Design review: a nanobody against an XRE-family HTH regulator from Pseudomonadota

A glutamate sits in the middle of this site, on a helix, with binder residues from more than one loop gathered around it. Another glutamate lies one helical turn further on, and arginines and small hydrophobic residues follow. The target is a transcriptional regulator with an XRE-family HTH domain, from Pseudomonadota, and the sequence below may be one domain of it. The binder is a nanobody (VHH). All structures here are computed models, and binding effects are judged in silico from a model's own rating of the interface, so nothing has been measured.

Target sequence: MILTLQDHLTELGERIRARRVALNLTQQAASIKAGVAYRTWRRMEGEGRASIDDLVRAAIALRCDDGIEALFPAMVARCMDDLLAQQRLAARTSRKPQRASGSRSRKPT
Starting binder sequence: QVQLVESGGGLVRTGGSLRLSCAASGSIASIVFAKWYRQAPGLQREWIATIYSSGSAEYASSVEGRFTGSRENEETVYLYLNNLEPEDTAVYYCEVRIRGSTENYWGQGTQVTVSS

The predicted pose of the binder on its target:
Amino acid sequence: MILTLQDHLTELGERIRARRVALNLTQQAASIKAGVAYRTWRRMEGEGRASIDDLVRAAIALRCDDGIEALFPAMVARCMDDLLAQQRLAARTSRKPQRASGSRSRKPT
Amino acid sequence: QVQLVESGGGLVRTGGSLRLSCAASGSIASIVFAKWYRQAPGLQREWIATIYSSGSAEYASSVEGRFTGSRENEETVYLYLNNLEPEDTAVYYCEVRIRGSTENYWGQGTQVTVSS
Repeated sequence: MILTLQDHLTELGERIRARRVALNLTQQAASIKAGVAYRTWRRMEGEGRASIDDLVRAAIALRCDDGIEALFPAMVARCMDDLLAQQRLAARTSRKPQRASGSRSRKPT
Repeated sequence: QVQLVESGGGLVRTGGSLRLSCAASGSIASIVFAKWYRQAPGLQREWIATIYSSGSAEYASSVEGRFTGSRENEETVYLYLNNLEPEDTAVYYCEVRIRGSTENYWGQGTQVTVSS
């Protein structure tokens, strides 16, 4: 399923609310703990709209800030896969001739 | 317009099982997340489960281990009710967020009755 921006934001807000409820906090108590205005906390849960600062404050207050590190993980494994793919492409490129005419249809069957 | 159809309720004996279904219909109707609630007569509506877009789910402590939420596809979610007890008797509702929508949609509810 491909989600829109608004879909992602509203699902994020639902996850914030679920974590708060699991910690047995009211919205007001959570907002105080996070140092976020109460109306901003409510909007965060309902619409998923917040500054990055306020979102991080919420994550810390709800003990979810380790999840922020996972959001943009290091690309070490992807770099290795990309390197191997580039090595295969480079080997195949040395065998490709440059042609003036390249129009040739290929039928599947 | 999006229409929600809840089904799968009924009468079952203690220890029995049911599968509730919540299906969205309409022009391109895809469920982003779904929430299940129940309401017994004279009581407040109780949240019981949320099924996220990934298929992961969260449950209220009162049903954890007995109820399982899952996605059939982008248009349908299930709630499996296992090891039912008379205290589970309620009208069960789904609330869904449809992709691209700014509002949530509610079903009309399906009755679950658990007899001893």

Numbering is sequential along each chain as shown, not an antibody scheme. The central glutamate is target E11. It shares a helix face with D7, T10 and E14, while M1, I2 and L3 form a loop beside it. In the starting model, binder F33 (CDR1) lies against T10, E11 and E14, and K35 (CDR1) forms a salt bridge with E14, though R17 puts a like charge nearby. In CDR2, Y52 covers E11 and R15, and S53 hydrogen-bonds to E11 through both backbone and side chain. In CDR3, R99 reaches M1 and the backbone of I2. This design is the first reference.

The first round makes the substitution V32L in CDR1. The old valine rests against target L3 and D7. The modelled interaction gets much stronger, and V32L becomes part of the reference. The leucine now lies against D7 and T10. A likely reason is size: leucine offers more hydrophobic surface to the helix than valine does.

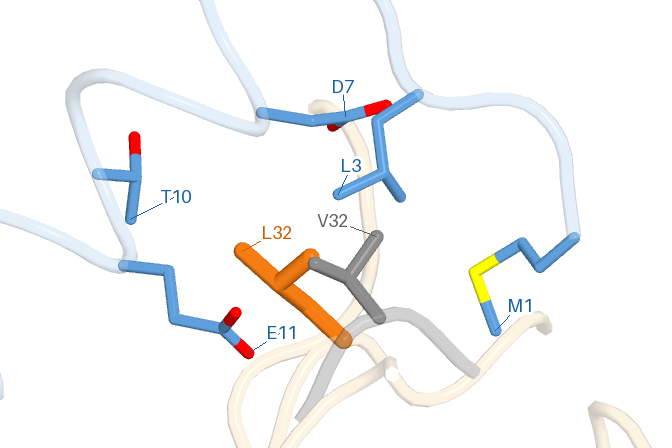
Close-up of V32L with the old side chain in gray, the new one in orange and target residues M1, L3, D7, T10 and E11 in blue. Here and below, any dashes link polar atoms that lie close in one sampled model; the text counts only contacts that most of the models share.

The next round, on that reference, is Y52F in CDR2. The tyrosine covers target E11 and R15. Predicted binding is improved, a plain gain, and Y52F is carried forward too. The phenylalanine keeps both contacts and adds E14, while L32 now touches E11 and framework W47 reaches V21 and A22. The ring seems to matter more here than the hydroxyl, which may simply be costly to bury.

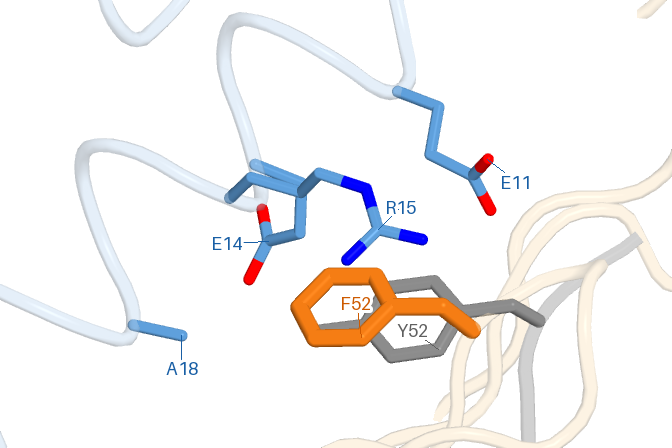
Close-up of Y52F beside target E11, E14, R15 and A18.

With V32L/Y52F as the reference, the following round returns to CDR1 with L32R. In this reference, L32 touches target L3, D7, T10 and E11. The substitution is predicted to be strongly deleterious, and the reference stands. The model does not place the arginine with confidence, so its new contacts cannot be read. Two acids nearby might have welcomed a positive charge, but the likelier lesson is that this spot favors a hydrophobic side chain over a long charged one.

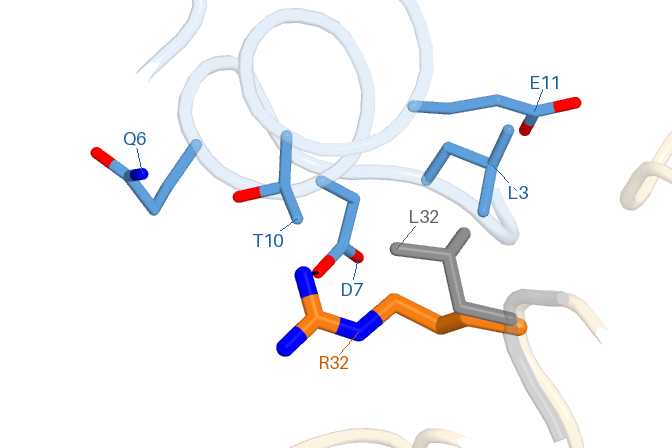
Close-up of L32R near target L3, Q6, D7, T10 and E11.

R99P, in CDR3, comes next. R99 now lies against target M1, L3 and D7, forms a salt bridge with D7, and its side chain hydrogen-bonds to the backbone of I2. Predicted binding is essentially unchanged, and the reference is kept. The binder shifts in the model; P99 touches only L3, and L32 loses T10. In partial exchange, E74 gains a hydrogen bond to the backbone of M1, and the backbone of G100 gains one to D7. These new bonds may offset the lost arginine contacts.

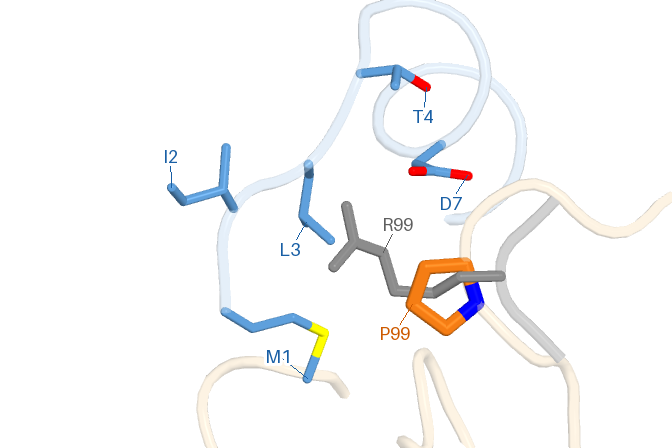
Close-up of R99P near target M1, I2, L3, T4 and D7.

The round after that is E58L in CDR2. E58 lies along target A18 and R19 and forms a salt bridge with R19. The substitution is predicted to be neutral, so the reference does not change. The leucine gives up the salt bridge but still touches both residues. Its hydrophobic contact may make up for the missing charge pair.

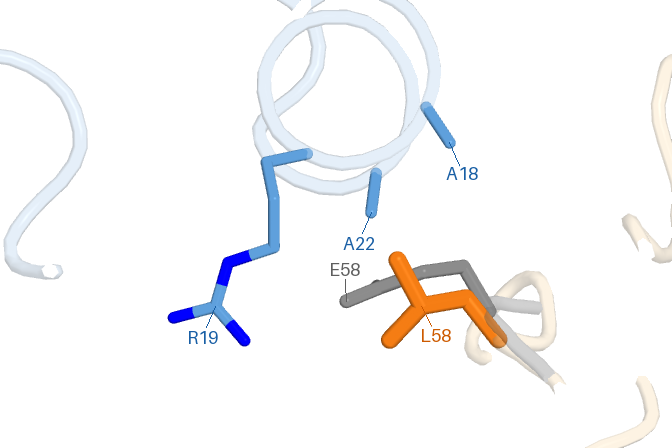
Close-up of E58L beside target A18, R19 and A22.

K35Y follows in CDR1. K35 touches target E14 and forms a salt bridge with it, while sitting close to the like charge of R17. Here the modelled interaction gets much weaker, and the reference holds. The binder shifts; Y35 still touches E14, hydrogen-bonds to it and meets target K107. Elsewhere, L32 loses E11, F52 loses E14 and E58 loses A18. A hydrogen bond from a neutral tyrosine probably cannot replace a positive charge facing this acid.

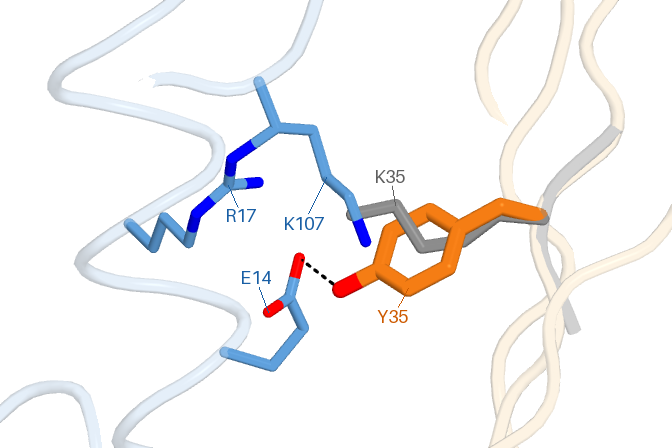
Close-up of K35Y, with the old binder laid onto the new pose, near target E14, R17 and K107.

Another round makes the substitution Y59F in CDR2. Y59 sits at the rim and only just reaches target A22. Predicted binding is about the same, and the reference carries on. F59 grazes A22 just as lightly, and W47 picks up A18. Removing a hydroxyl that makes no listed contact with the target would be expected to change little.

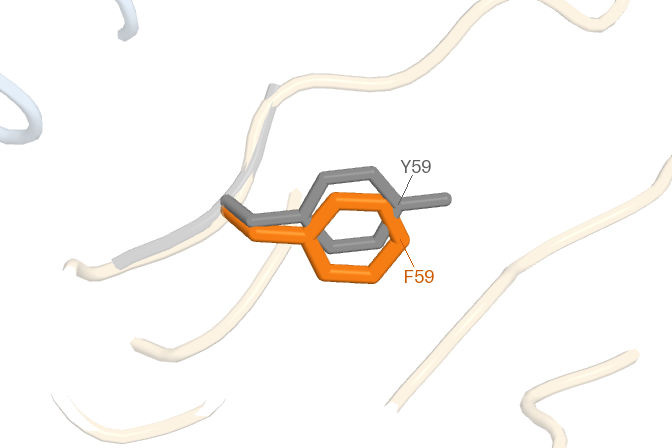
Close-up of Y59F, with the old binder laid onto the new pose and no target residue near enough to be drawn.

S53T, also in CDR2, is next. S53 touches target L3 and holds E11 with two hydrogen bonds, one from its backbone and one from its side chain. Predicted binding is reduced, and the reference remains. The threonine keeps both bonds and even adds contact with M1, but L32 loses L3 and E11, and F33 loses E11. The extra methyl group may crowd a tight spot and disturb its neighbors.

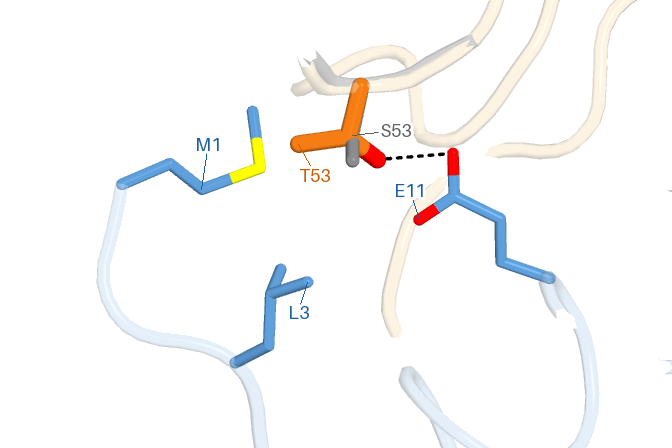
Close-up of S53T near target M1, L3 and E11.

A further round goes back to CDR3 with R99W. As before, the arginine touches target M1, L3 and D7, pairs with D7 and bonds to the backbone of I2. The modelled interaction gets weaker, and the reference is retained. W99 still touches M1 and L3, and the G100 backbone gains a bond to D7. Losing the arginine's polar contacts cannot be the whole story, since proline loses them too at no predicted cost; the bulk of tryptophan may add to the penalty.

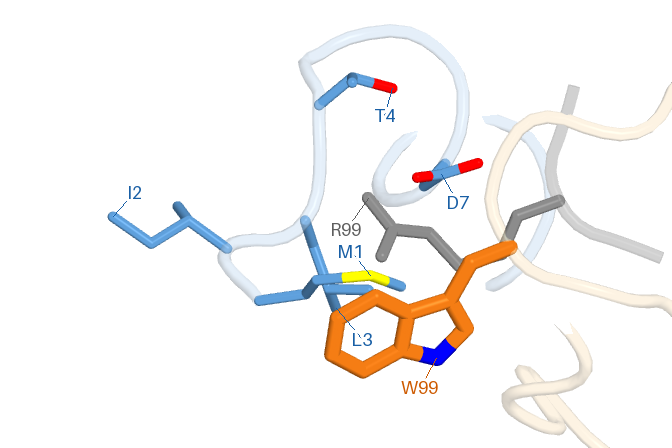
Close-up of R99W near target M1, I2, L3, T4 and D7.

E58H revisits the CDR2 position where the glutamate touches target A18 and R19 and pairs with R19. This one is predicted to be deleterious, and the reference stays put. H58 keeps A18 but loses R19 altogether, while L32 loses L3 and F33 loses E11. Histidine supplies neither the negative charge of glutamate nor the contact with R19 that leucine preserves, which may be why it fares worse than either.

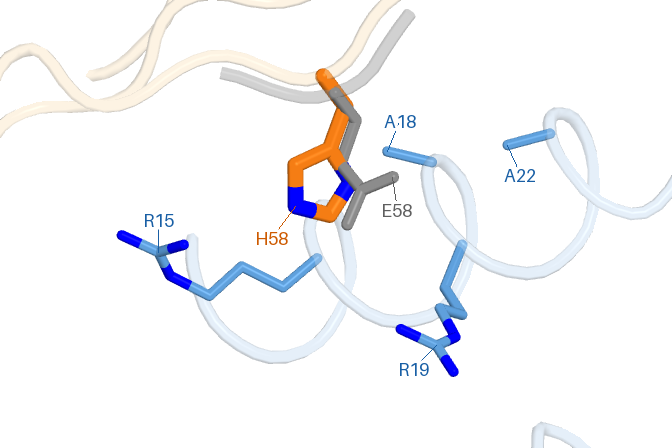
Close-up of E58H beside target R15, A18, R19 and A22.

I31R is the next CDR1 substitution. I31 sits at the edge and merely brushes target M1. Predicted binding is reduced, and the reference is not replaced. R31 brushes M1 in the same way, and W47 even gains A18. The contacts do not explain the loss.

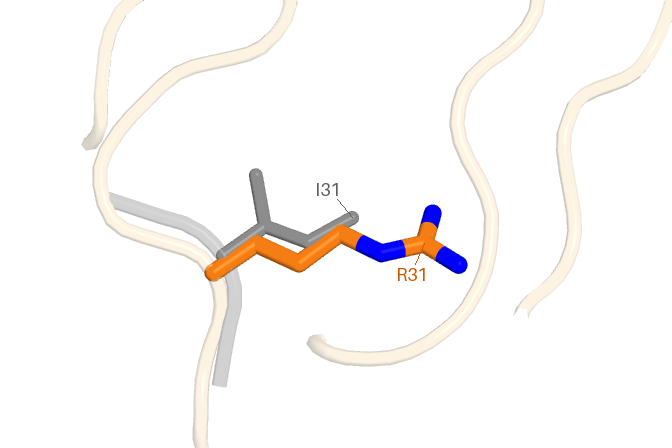
Close-up of I31R, with no target residue near enough to be drawn.

In the round that follows, CDR2 takes F52I. F52 lies against target E11, E14 and R15. The modelled interaction gets weaker, so the reference is unaltered. I52 keeps E11 and R15 but loses E14, and F33 loses E11. T50 gains A18 and E58 gains A22, evidently without making up the difference. A branched aliphatic side chain lacks the broad, flat surface of an aromatic ring.

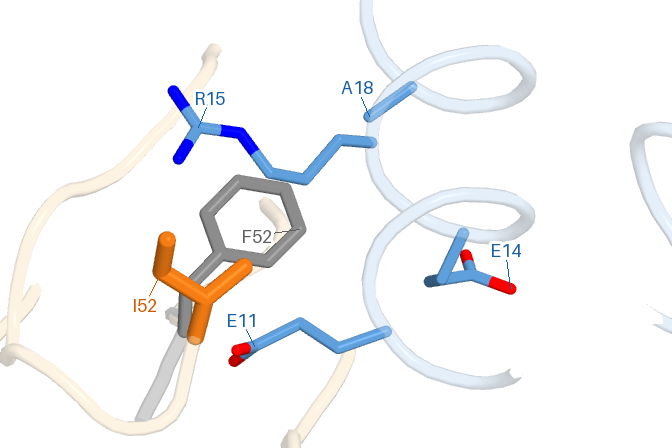
Close-up of F52I near target E11, E14, R15 and A18.

S56R, again in CDR2, replaces a serine that hydrogen-bonds to target R15. The result is a large predicted loss, and the reference survives. R56 finds no stable contact with the target; W47 loses A22, and E58 loses both A18 and R19. Placing a positive charge beside a target arginine probably brings repulsion where there was a hydrogen bond.

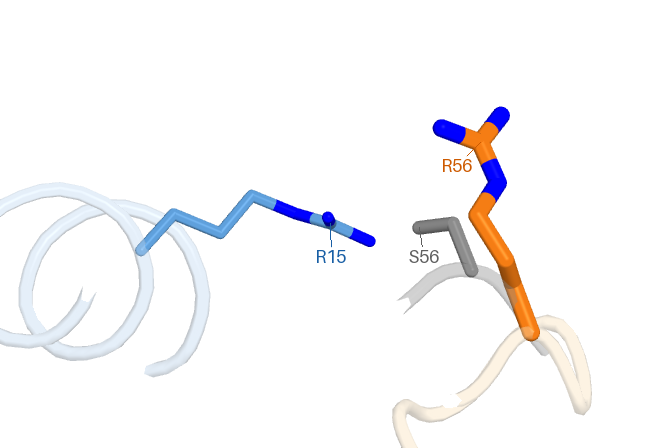
Close-up of S56R near target R15.

The substitution F33T then shortens a CDR1 side chain that lies against target E11 and E14. It is predicted to be strongly deleterious, and the reference is unchanged. T33 touches only E14; K35 loses its packing against E14, and E58 loses R19. A small polar side chain likely leaves much of the space filled by the ring empty.

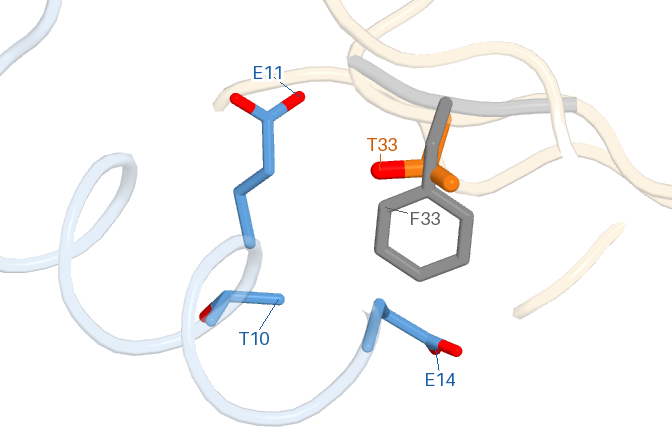
Close-up of F33T near target T10, E11 and E14.

F52L brings CDR2 back into play, at the phenylalanine that covers target E11, E14 and R15. The modelled interaction gets much weaker, and the reference stays as it is. Like isoleucine, L52 keeps E11 and R15 but loses E14, and F33 again loses E11. T50 gains A18, while E58 loses R19. The missing aromatic ring is the likely common cause, though the contacts do not settle why leucine does worse than isoleucine.

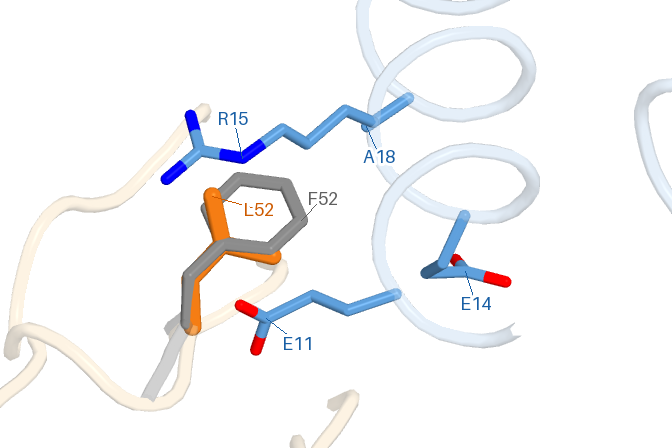
Close-up of F52L near target E11, E14, R15 and A18.

S30N is a CDR1 substitution at the periphery, where S30 just grazes target M1. It is predicted to be neutral, and the reference is kept. N30 makes no steady contact with the target, so little was there to lose.

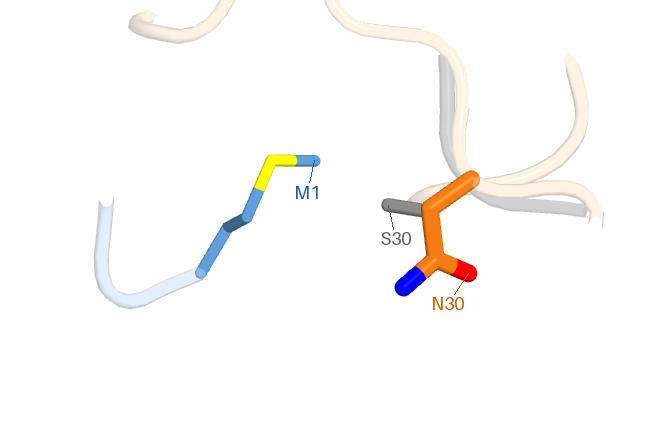
Close-up of S30N near target M1.

That closes the rounds. The best design is the starting nanobody with V32L/Y52F, and its predicted binding is far better than the start's. The model is confident of this interface, but whether the protein binds in reality is unknown.

Final binder sequence: QVQLVESGGGLVRTGGSLRLSCAASGSIASILFAKWYRQAPGLQREWIATIFSSGSAEYASSVEGRFTGSRENEETVYLYLNNLEPEDTAVYYCEVRIRGSTENYWGQGTQVTVSS

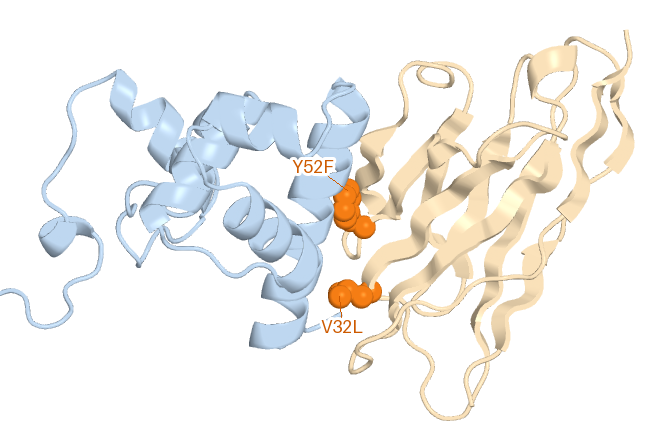
The whole final complex, with the target in pale blue, the binder in pale orange and the side chains that differ from the start as orange spheres.

What this target wants, as far as the predictions go, is a hydrophobic and aromatic core set among its helix acids, with charges matched around it. Position 32 favors leucine, which reaches L3, D7, T10 and E11; valine is predicted to be weaker and arginine much weaker. Position 52 favors phenylalanine over tyrosine, and either over isoleucine or leucine, so an aromatic ring across E11, E14 and R15 looks valuable. Position 33 also favors its phenylalanine, at least over threonine.

Around that core, position 35 favors lysine facing E14, with only tyrosine tried against it. Position 53 favors a small serine that bonds to E11, since even one more methyl group is predicted to cost something. Position 56 favors a small polar residue near R15, and a positive charge there is best avoided. Position 58 tolerates glutamate or leucine beside A18 and R19, but not histidine as well. Position 99 accepts arginine or proline near the N-terminal loop, while tryptophan is disfavored. At the rim, Y59F and S30N change little, but I31R is predicted to hurt for reasons the contacts do not show, so light contact does not make a position free to change. W47, S54, E74 and R97 also touch the target in the final model, but no substitution tests them, so their importance remains open.